Researcher: A tyrosine juts from a greasy helix of the target, a DUF2089 domain-containing protein from Eubacteriales, and meets both helices of our 79-residue minibinder.

The target is: MNILIEILLCYINIFNIYINYFNLNVDIIDLEVYIIDIKRKEGDRMYQVISSCPVCGKKLKVVKLQCENCDTVIENDFCLSKFDYLSTEDLFFAETFLKCRGNIKEVEKELKISYPTVRSRLDDIIQKLDGNPNVRSNVQSASSSRKKEILNALENGEITPEEALEQMKEN

The starting binder is: SPFSDDEERRILRALKRDMQRFKRRLQRDKRQFQRQLAAAQGDGARARRLRMNIQALKNFIEQVNELLRATDRELAKLN

Predicted complex (target, then binder):
């Protein structure tokens, strides 16, 4: 991807978030002509999901998905993958490492970096992945399993709706 | 790239100027909220909102600083 376009789109995103956060009237920026030219040349570009809130710095979740083909909308509380919390540079390194099948000499050649640098970056990424668990991925947590049991009991008529709500509150 | 080097240079310079202007506005807004926070003794809800606004502005400034550095790196490549 062209780095100029990445910088411009990131800047526009920050500016729009700032305006929305403070509910401001929009001042037209000097770059409107260049923005129009970029949109004309790039078309409808999808962007990598942001994973950190630009306002408070905390992790983002996904609440809305839309199918590109049929426009079906799915709304829920979805988590991002552990890899979505890596920087673009770290993601590129990880992809290269996998494409090279873990062959460090091939990674050195592909990225034009030294062996110690390859190992250092790999270790940093591994540490980040260990410290950024995929929240609720593969989770049939004890809480989720208990909720299923309560709902099954309700469906089977073993408990009343009021009893089901009370049991969900205890968890 | 779909842009010539001259076009890319002009866009990067215009972008840098606009980001620098935006950064100055963010810094001004932050100082204003900091003064309001200092005056807001004993107002828990208002003080919390002011602290959130100040933190948001700090984060916006940091992100703009990162983009300014990236812009400078790209401008250096075109010299």
């Amino acid at each position: 991807m062209n780095i100029l376009i990445e910088i411009l789109l990131c800047y526009i995103n920050i500016f729009n978030i700032y305006i929305n956060y403070f509910n401001l009237n929009v001042d037209i920026i000097d770059l409107e002509v260049y923005i129009i030219d970029i949109k004309r040349k790039e078309g409808d570009r999808m962007y990598q999901v942001i994973s950190s809130c630009p306002v408070c710095g905390k992790k983002l979740k996904v609440v809305k998905l839309q199918c590109e083909n049929c426009d079906t909308v799915i709304e829920n509380d979805f988590c991002l993958s552990k890899f979505d919390y890596l920087s673009t540079e770290d993601l590129f390194f990880a992809e290269t490492f996998l494409k090279c099948r873990g062959n460090i000499k091939e990674v050195e050649k592909e990225l034009k970096i030294s062996y110690p640098t390859v190992r250092s970056r790999l270790d940093d990424i591994i540490q980040k992945l260990d410290g950024n668990p995929n929240v609720r991925s593969n989770v049939q947590s004890a809480s989720s399993s208990r909720k299923k049991e309560i709902l099954n009991a309700l469906e089977n008529g073993e408990i009343t709706p009021e009893e089901a709500l009370e049991q969900m509150k205890e968890n | 790239s779909p842009f010539s080097d001259d076009e890319e240079r002009r866009i990067l310079r215009a972008l840098k100027r606009d980001m620098q202007r935006f950064k100055r506005r963010l810094q001004r807004d932050k100082r204003q909220f900091q003064r309001q926070l200092a005056a807001a003794q004993g107002d828990g809800a208002r003080a919390r909102r002011l602290r959130m606004n100040i933190q948001a502005l700090k984060n916006f400034i940091e992100q703009v600083n990162e983009l300014l550095r990236a812009t400078d790196r790209e401008l250096a490549k075109l010299n």

Modeller: That is the target's Tyr18, on the same helical face as Leu4, Ile7, Tyr11 and Phe22. The structures and binding effects here are all computed, and would need confirming by experiment. Each step is compared with the incumbent, the best design so far.

Researcher: Does F60Y/A70R strengthen or weaken the complex?

Modeller: It is predicted to weaken it. In the binder's second helix, Phe60 rests on the target's Ile17 and Tyr18, and Ala70 on its Ile7. The variant has no reliable placement. A hydroxyl or a long charged side chain may suit these oily spots poorly.

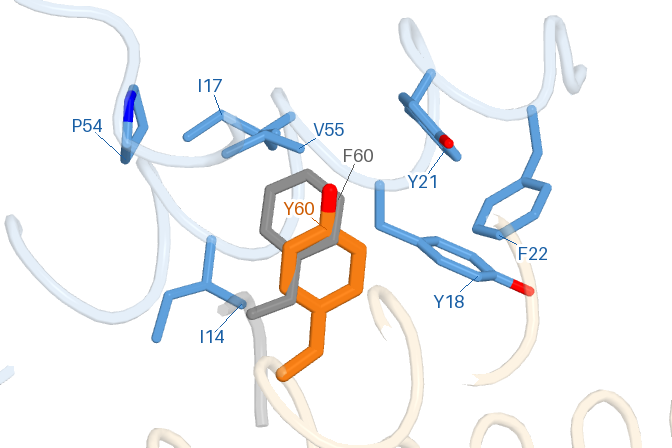
F60Y near the target's Ile17 and Tyr18, with the old side chain gray, the new one orange and target residues blue. These views use one predicted model apiece and draw its polar contacts as dashes; the description keeps to bonds found in a majority of the models.

Researcher: Could you check whether L15R/L67V gives the target a stronger partner?

Modeller: No, a far weaker one is predicted. The binder's Leu15, in the first helix, nestles among the target's Ile7, Leu8, Tyr11 and Leu31, while Leu67 covers Ile7, Cys10 and Tyr11 from the second. No convincing complex emerges. Burying a charge is probably costly, and valine may leave a gap.

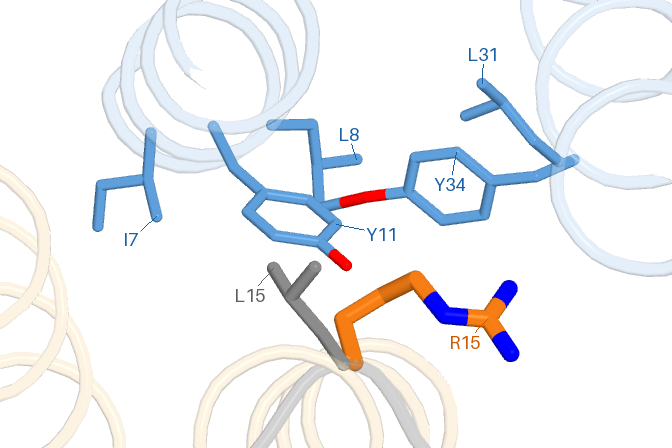
L15R among the target's Ile7, Leu8, Tyr11 and Leu31.

Researcher: After F22I, does the binder bind more or less avidly?

Modeller: Much less avidly, by prediction. The binder's Phe22 sits among the target's Tyr11, Phe15 and Tyr18, and with isoleucine the docking becomes uncertain. This lone change suggests that a short, branched side chain cannot fill that aromatic cradle.

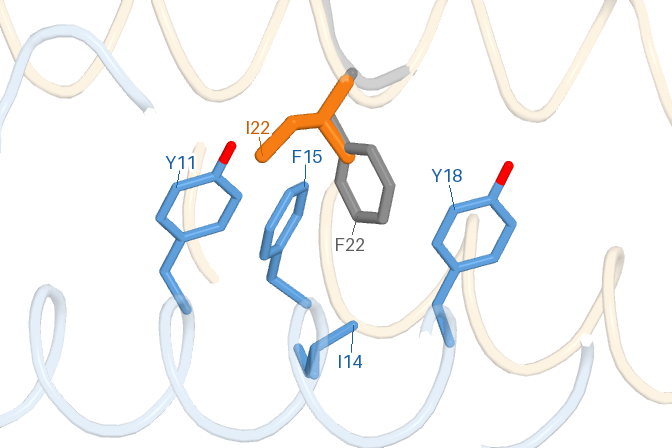
F22I, overlaid on the earlier pose, beside the target's Tyr11, Phe15 and Tyr18.

Researcher: Does E8R/F22L bind more tightly than the incumbent?

Modeller: No, computed binding is weaker. The binder's Arg8 leans on the target's Leu4 as the glutamate did, and Leu22 keeps the phenylalanine's aromatic neighbours. Binder Phe60 gains target Val55, while Ser1 loses its hydrogen bond to target Asn2. Leucine may fill the cradle less fully, but its effect isn't isolated.

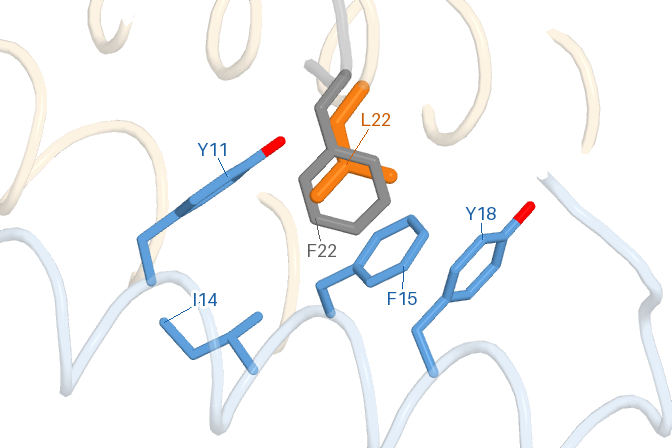
F22L beside the target's Tyr11, Phe15 and Tyr18.

Researcher: Would you expect E7K/F22Y to loosen the binder's hold?

Modeller: Yes, the modelled hold loosens. The binder's Glu7 only grazes the target's Lys41; lysine forms a salt bridge with Asp37 but brings like charge near Lys41. Tyr22 keeps the old ring's contacts and adds target Ile14. Repulsion or a poorly accommodated hydroxyl might outweigh those gains.

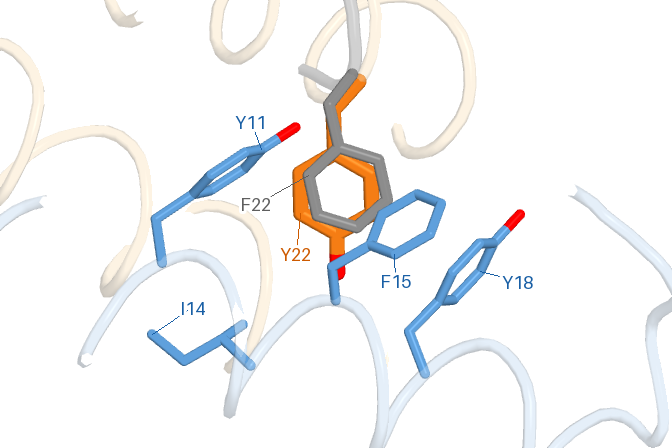
F22Y beside the target's Tyr11, Ile14, Phe15 and Tyr18.

Researcher: Does F22H/Q55E strengthen or weaken the complex?

Modeller: It weakens it greatly in the prediction, leaving no dependable arrangement. The binder's Gln55 only brushes the target's Val55, so I suspect the smaller, more polar ring in the cradle, though both changes could contribute.

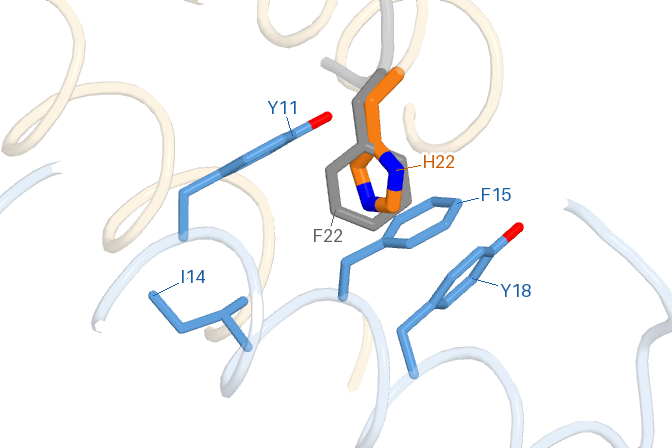
F22H beside the target's Tyr11, Phe15 and Tyr18.

Researcher: Does S1P/D18F give the target a stronger partner?

Modeller: No, a weaker one is expected. Proline at the binder's tip drops the hydrogen bond to target Asn2. The binder's Asp18 hydrogen-bonds to target Tyr11, whereas phenylalanine only lies against Tyr11, Asp30 and Tyr34. The extra surface apparently fails to repay the lost polar contacts.

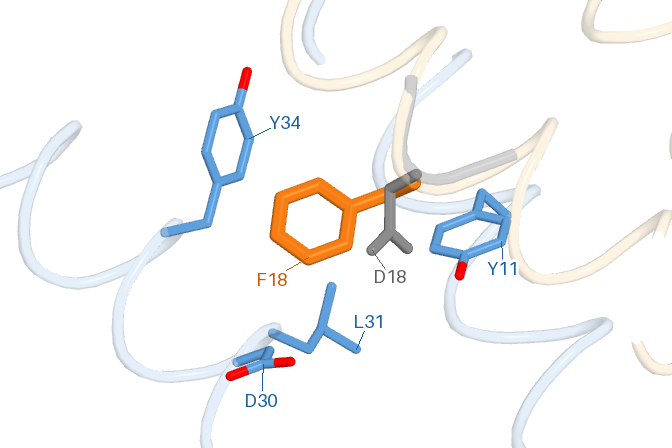
D18F near the target's Tyr11, Asp30 and Tyr34, with the old binder overlaid on the new pose.

Researcher: After F60L/E74M, is binding more or less avid?

Modeller: Far less avid, the prediction says, with no trustworthy placement. The binder gives up both the ring against the target's Ile17 and Tyr18 and the glutamate beside Ile3. Both replacements are hydrophobic, so greasiness alone seems insufficient.

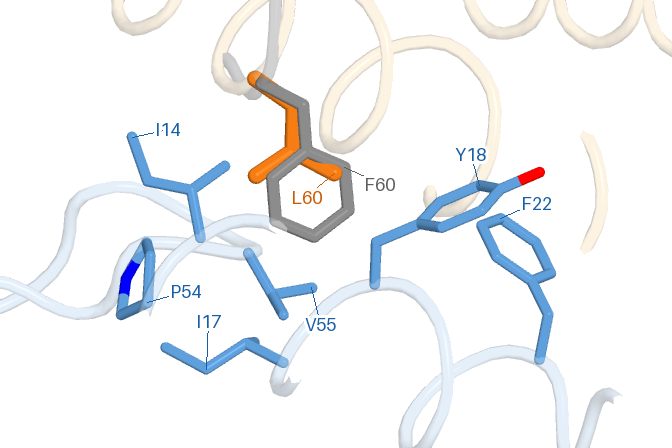
F60L, overlaid on the earlier pose, near the target's Ile17 and Tyr18.

Researcher: Does A14V/D18E bind more tightly?

Modeller: No, predicted binding is essentially unchanged, so the incumbent stays. The binder's Val14 rests on target Tyr34, which alanine hardly reaches. Glu18 keeps a hydrogen bond to Tyr11 and touches Ile28 and Leu31, but loses the backbone hydrogen bond and nears the like-charged Asp30. Gains and costs may cancel.

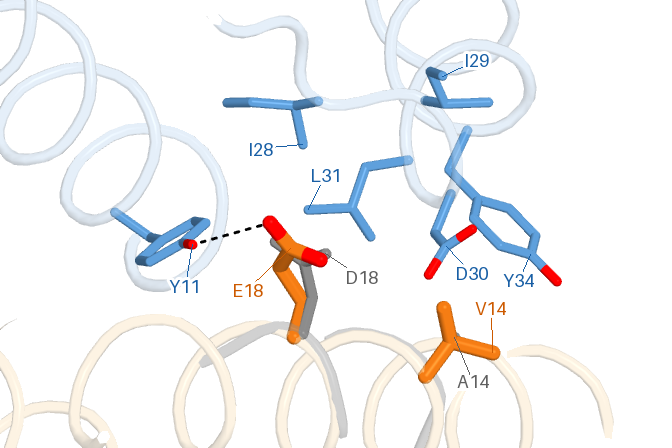
D18E and A14V near the target's Tyr11, Asp30 and Tyr34.

Researcher: Would you expect L57M to loosen the hold?

Modeller: Yes, it is predicted to loosen. At this position in the binder's second helix, leucine and methionine both touch the target's Tyr18 and Phe22, so the contacts don't explain it. Methionine's flexibility may cost something without adding an interaction.

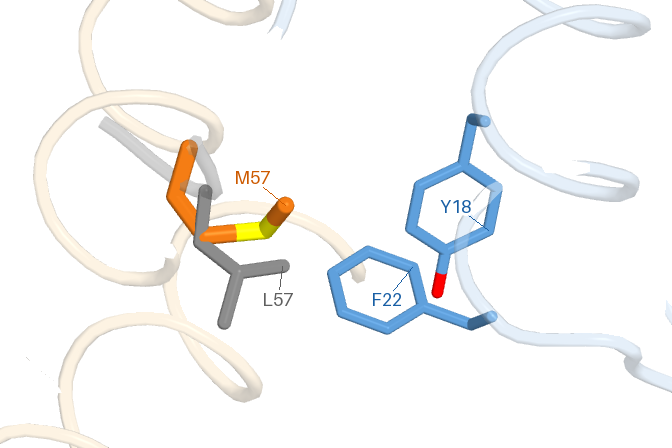
L57M beside the target's Tyr18 and Phe22.

Researcher: Does D18E/M19H strengthen or weaken the complex?

Modeller: The computed complex is much weaker and has no settled geometry. The binder's Asp18 and Met19 both engage target Tyr11. Since Glu18 is tolerated alongside Val14, suspicion falls on the polar histidine replacing methionine, though it isn't tested alone.

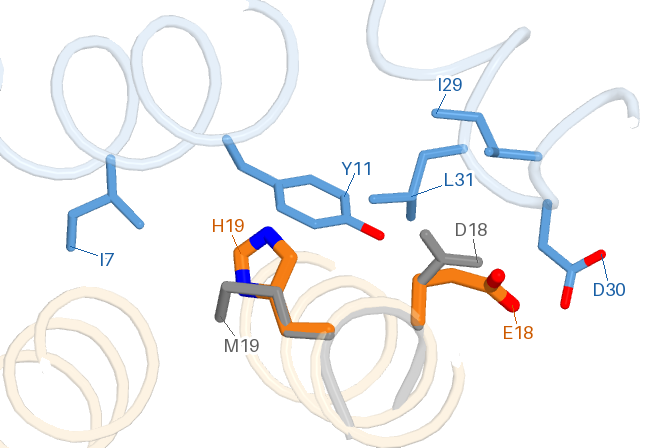
D18E and M19H, overlaid on the earlier pose, near the target's Ile7, Tyr11 and Asp30.

Researcher: Could you check whether S1N/M19F makes a stronger partner?

Modeller: No, a weaker one, as modelled. The binder's Asn1 misses the bond to target Asn2. Phe19 keeps target Tyr11 and adds Ile7, but binder Leu15 loses both, and Asp18 loses its backbone hydrogen bond to Tyr11. The rigid ring may crowd its neighbours.

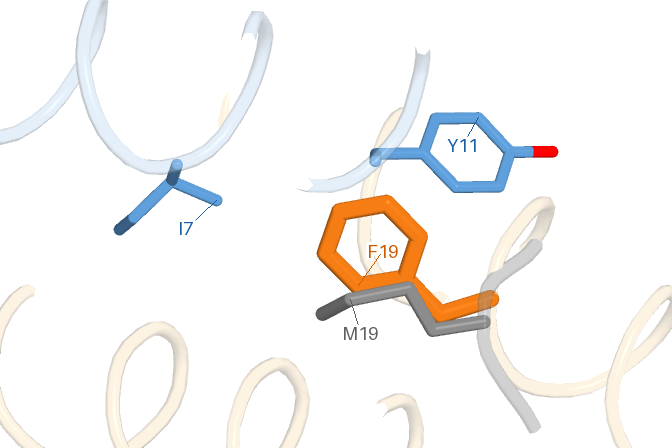
M19F beside the target's Ile7 and Tyr11.

Researcher: After L57H/I61V, does the binder bind more or less avidly?

Modeller: More avidly, the prediction suggests, and this becomes the incumbent. The binder's His57 still touches the target's Tyr18 and Phe22, and adds a hydrogen bond to Tyr18, which neither leucine nor methionine can offer. Binder Phe60 gains target Ile14, while contacts with target Tyr21 fade. Position 61 makes no lasting contact either way, so histidine is the likelier cause, although valine could act through the fold.

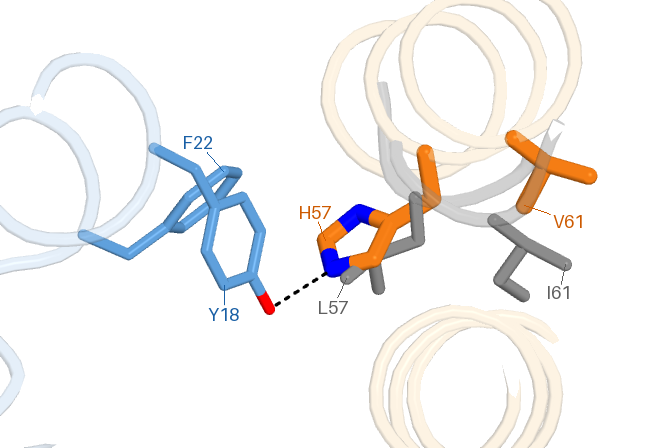
L57H and I61V, with the target's Tyr18 and Phe22.

Researcher: Does L15V/N59Y bind more tightly than this incumbent?

Modeller: No, predicted binding is far weaker, and the binder shifts. Of leucine's target neighbours, Val15 keeps only Leu8. The binder's Asn59 hydrogen-bonds to the backbone of target Pro54, whereas tyrosine ends up against Leu31 and Ile35. Shrinking a central anchor while removing a polar tether plausibly unseats the helices.

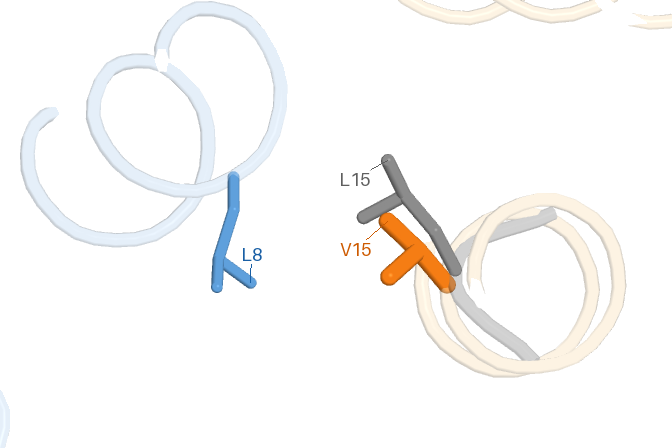
L15V near the target's Leu8, with the old binder overlaid on the new pose.

Researcher: Would you expect R21Q/R73Q to loosen the hold?

Modeller: Yes, it loosens sharply in the prediction. The binder's Arg21 and Arg73 form salt bridges with the target's Asp30 and Glu89, and neither glutamine keeps a stable contact. His57's hydrogen bond to target Tyr18 also goes. Charge pairing around the oily face seems important, though the arginines' shares can't be separated.

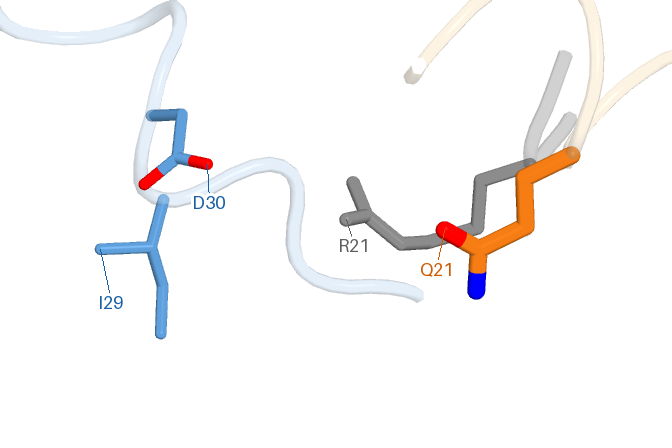
R21Q near the target's Ile29 and Asp30.

Researcher: Does R10L strengthen or weaken the complex?

Modeller: It is predicted to strengthen it, and is carried forward. Both side chains, early in the binder's first helix, only skim target Tyr34, so the contacts offer no explanation. Removing a charge from this arginine-rich helix might steady it.

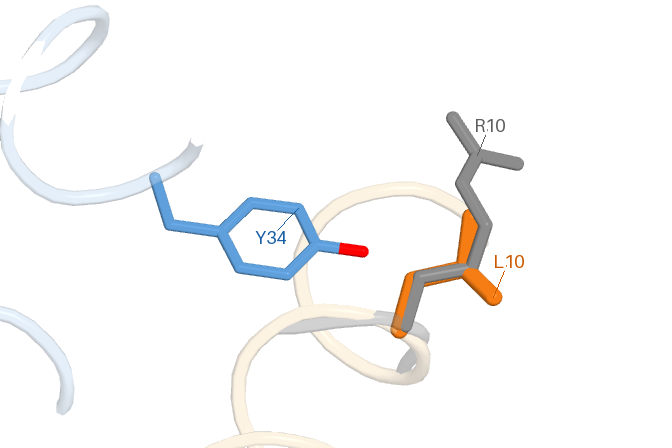
R10L near the target's Tyr34.

Researcher: Does R17V/L26R give the target a stronger partner?

Modeller: No, a much weaker one is expected, with no credible docking. The binder's Arg17 lies just within reach of target Asp30, and Leu26 rests on target Tyr18. The changes remove a positive charge near an acid and put one into aromatic packing; either could hurt.

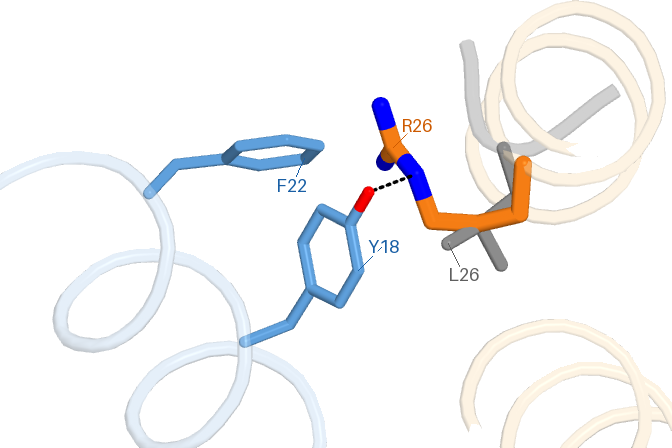
L26R near the target's Tyr18 and Phe22.

Researcher: After I11W/Q63M, is binding more or less avid?

Modeller: More avid, by prediction, and both changes are kept. The binder's Ile11 touches the target's Leu4 and Tyr34; tryptophan also reaches Leu8 and Ile38. Met63 keeps glutamine's contact with target Ile14 and adds Pro54. Binder Ser1 and Phe3 lose their contacts with target Asn2 and Ile5. Fuller hydrophobic coverage probably explains the gain, but neither change can claim it alone.

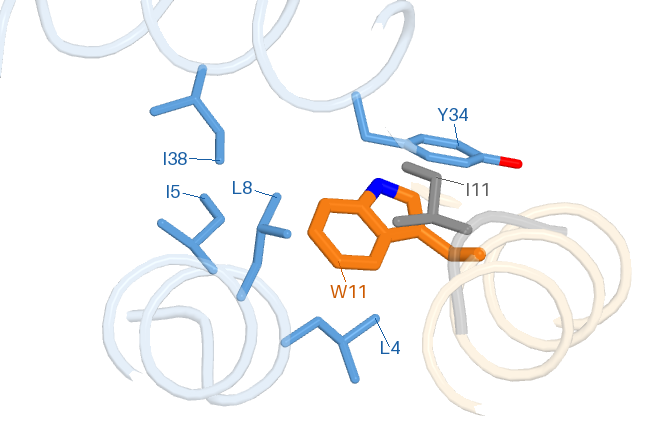
I11W among the target's Leu4, Leu8, Tyr34 and Ile38.

Researcher: Which design is best overall?

Modeller: The one carrying R10L/I11W/L57H/I61V/Q63M. Its predicted binding is far better than the starting design's, and its interface is modelled with confidence.

Its sequence is: SPFSDDEERLWLRALKRDMQRFKRRLQRDKRQFQRQLAAAQGDGARARRLRMNIQAHKNFVEMVNELLRATDRELAKLN

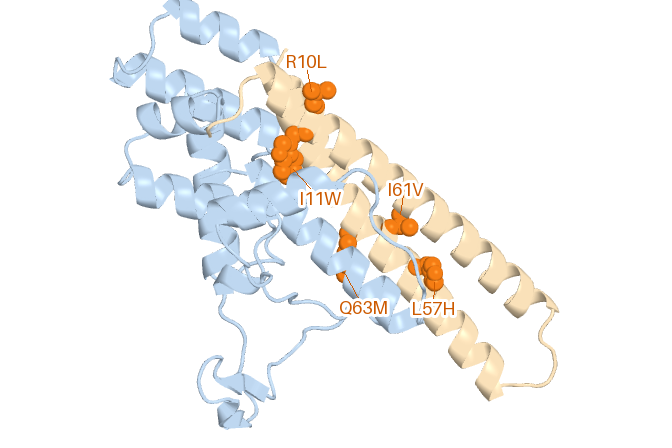
The final complex, with the target pale blue, the binder pale orange and side chains that differ from the start as orange spheres.

Researcher: So what does this target want from a binder?

Modeller: The predictions favor close hydrophobic packing along the target's helix from Leu4 to Phe22. On the binder, that means phenylalanine at 22 in the aromatic cradle and at 60 against Ile17 and Tyr18, leucines at 15, 26 and 67, and methionine at 19. Tryptophan at 11 with methionine at 63 extends the coverage, and leucine beats arginine at the peripheral position 10.

They also favor well-placed polar groups: binder Asp18 bonding to target Tyr11, His57 and Asp29 to Tyr18, and Asn59 to the backbone around Pro54. Arginines at 21 and 73 pair with the target's Asp30 and Glu89.

They disfavor replacing the binder's Phe22, shrinking its hydrophobic anchors, putting charges into the oily face, or neutralizing those arginines. Most of this evidence comes from paired changes, so individual preferences remain inferences.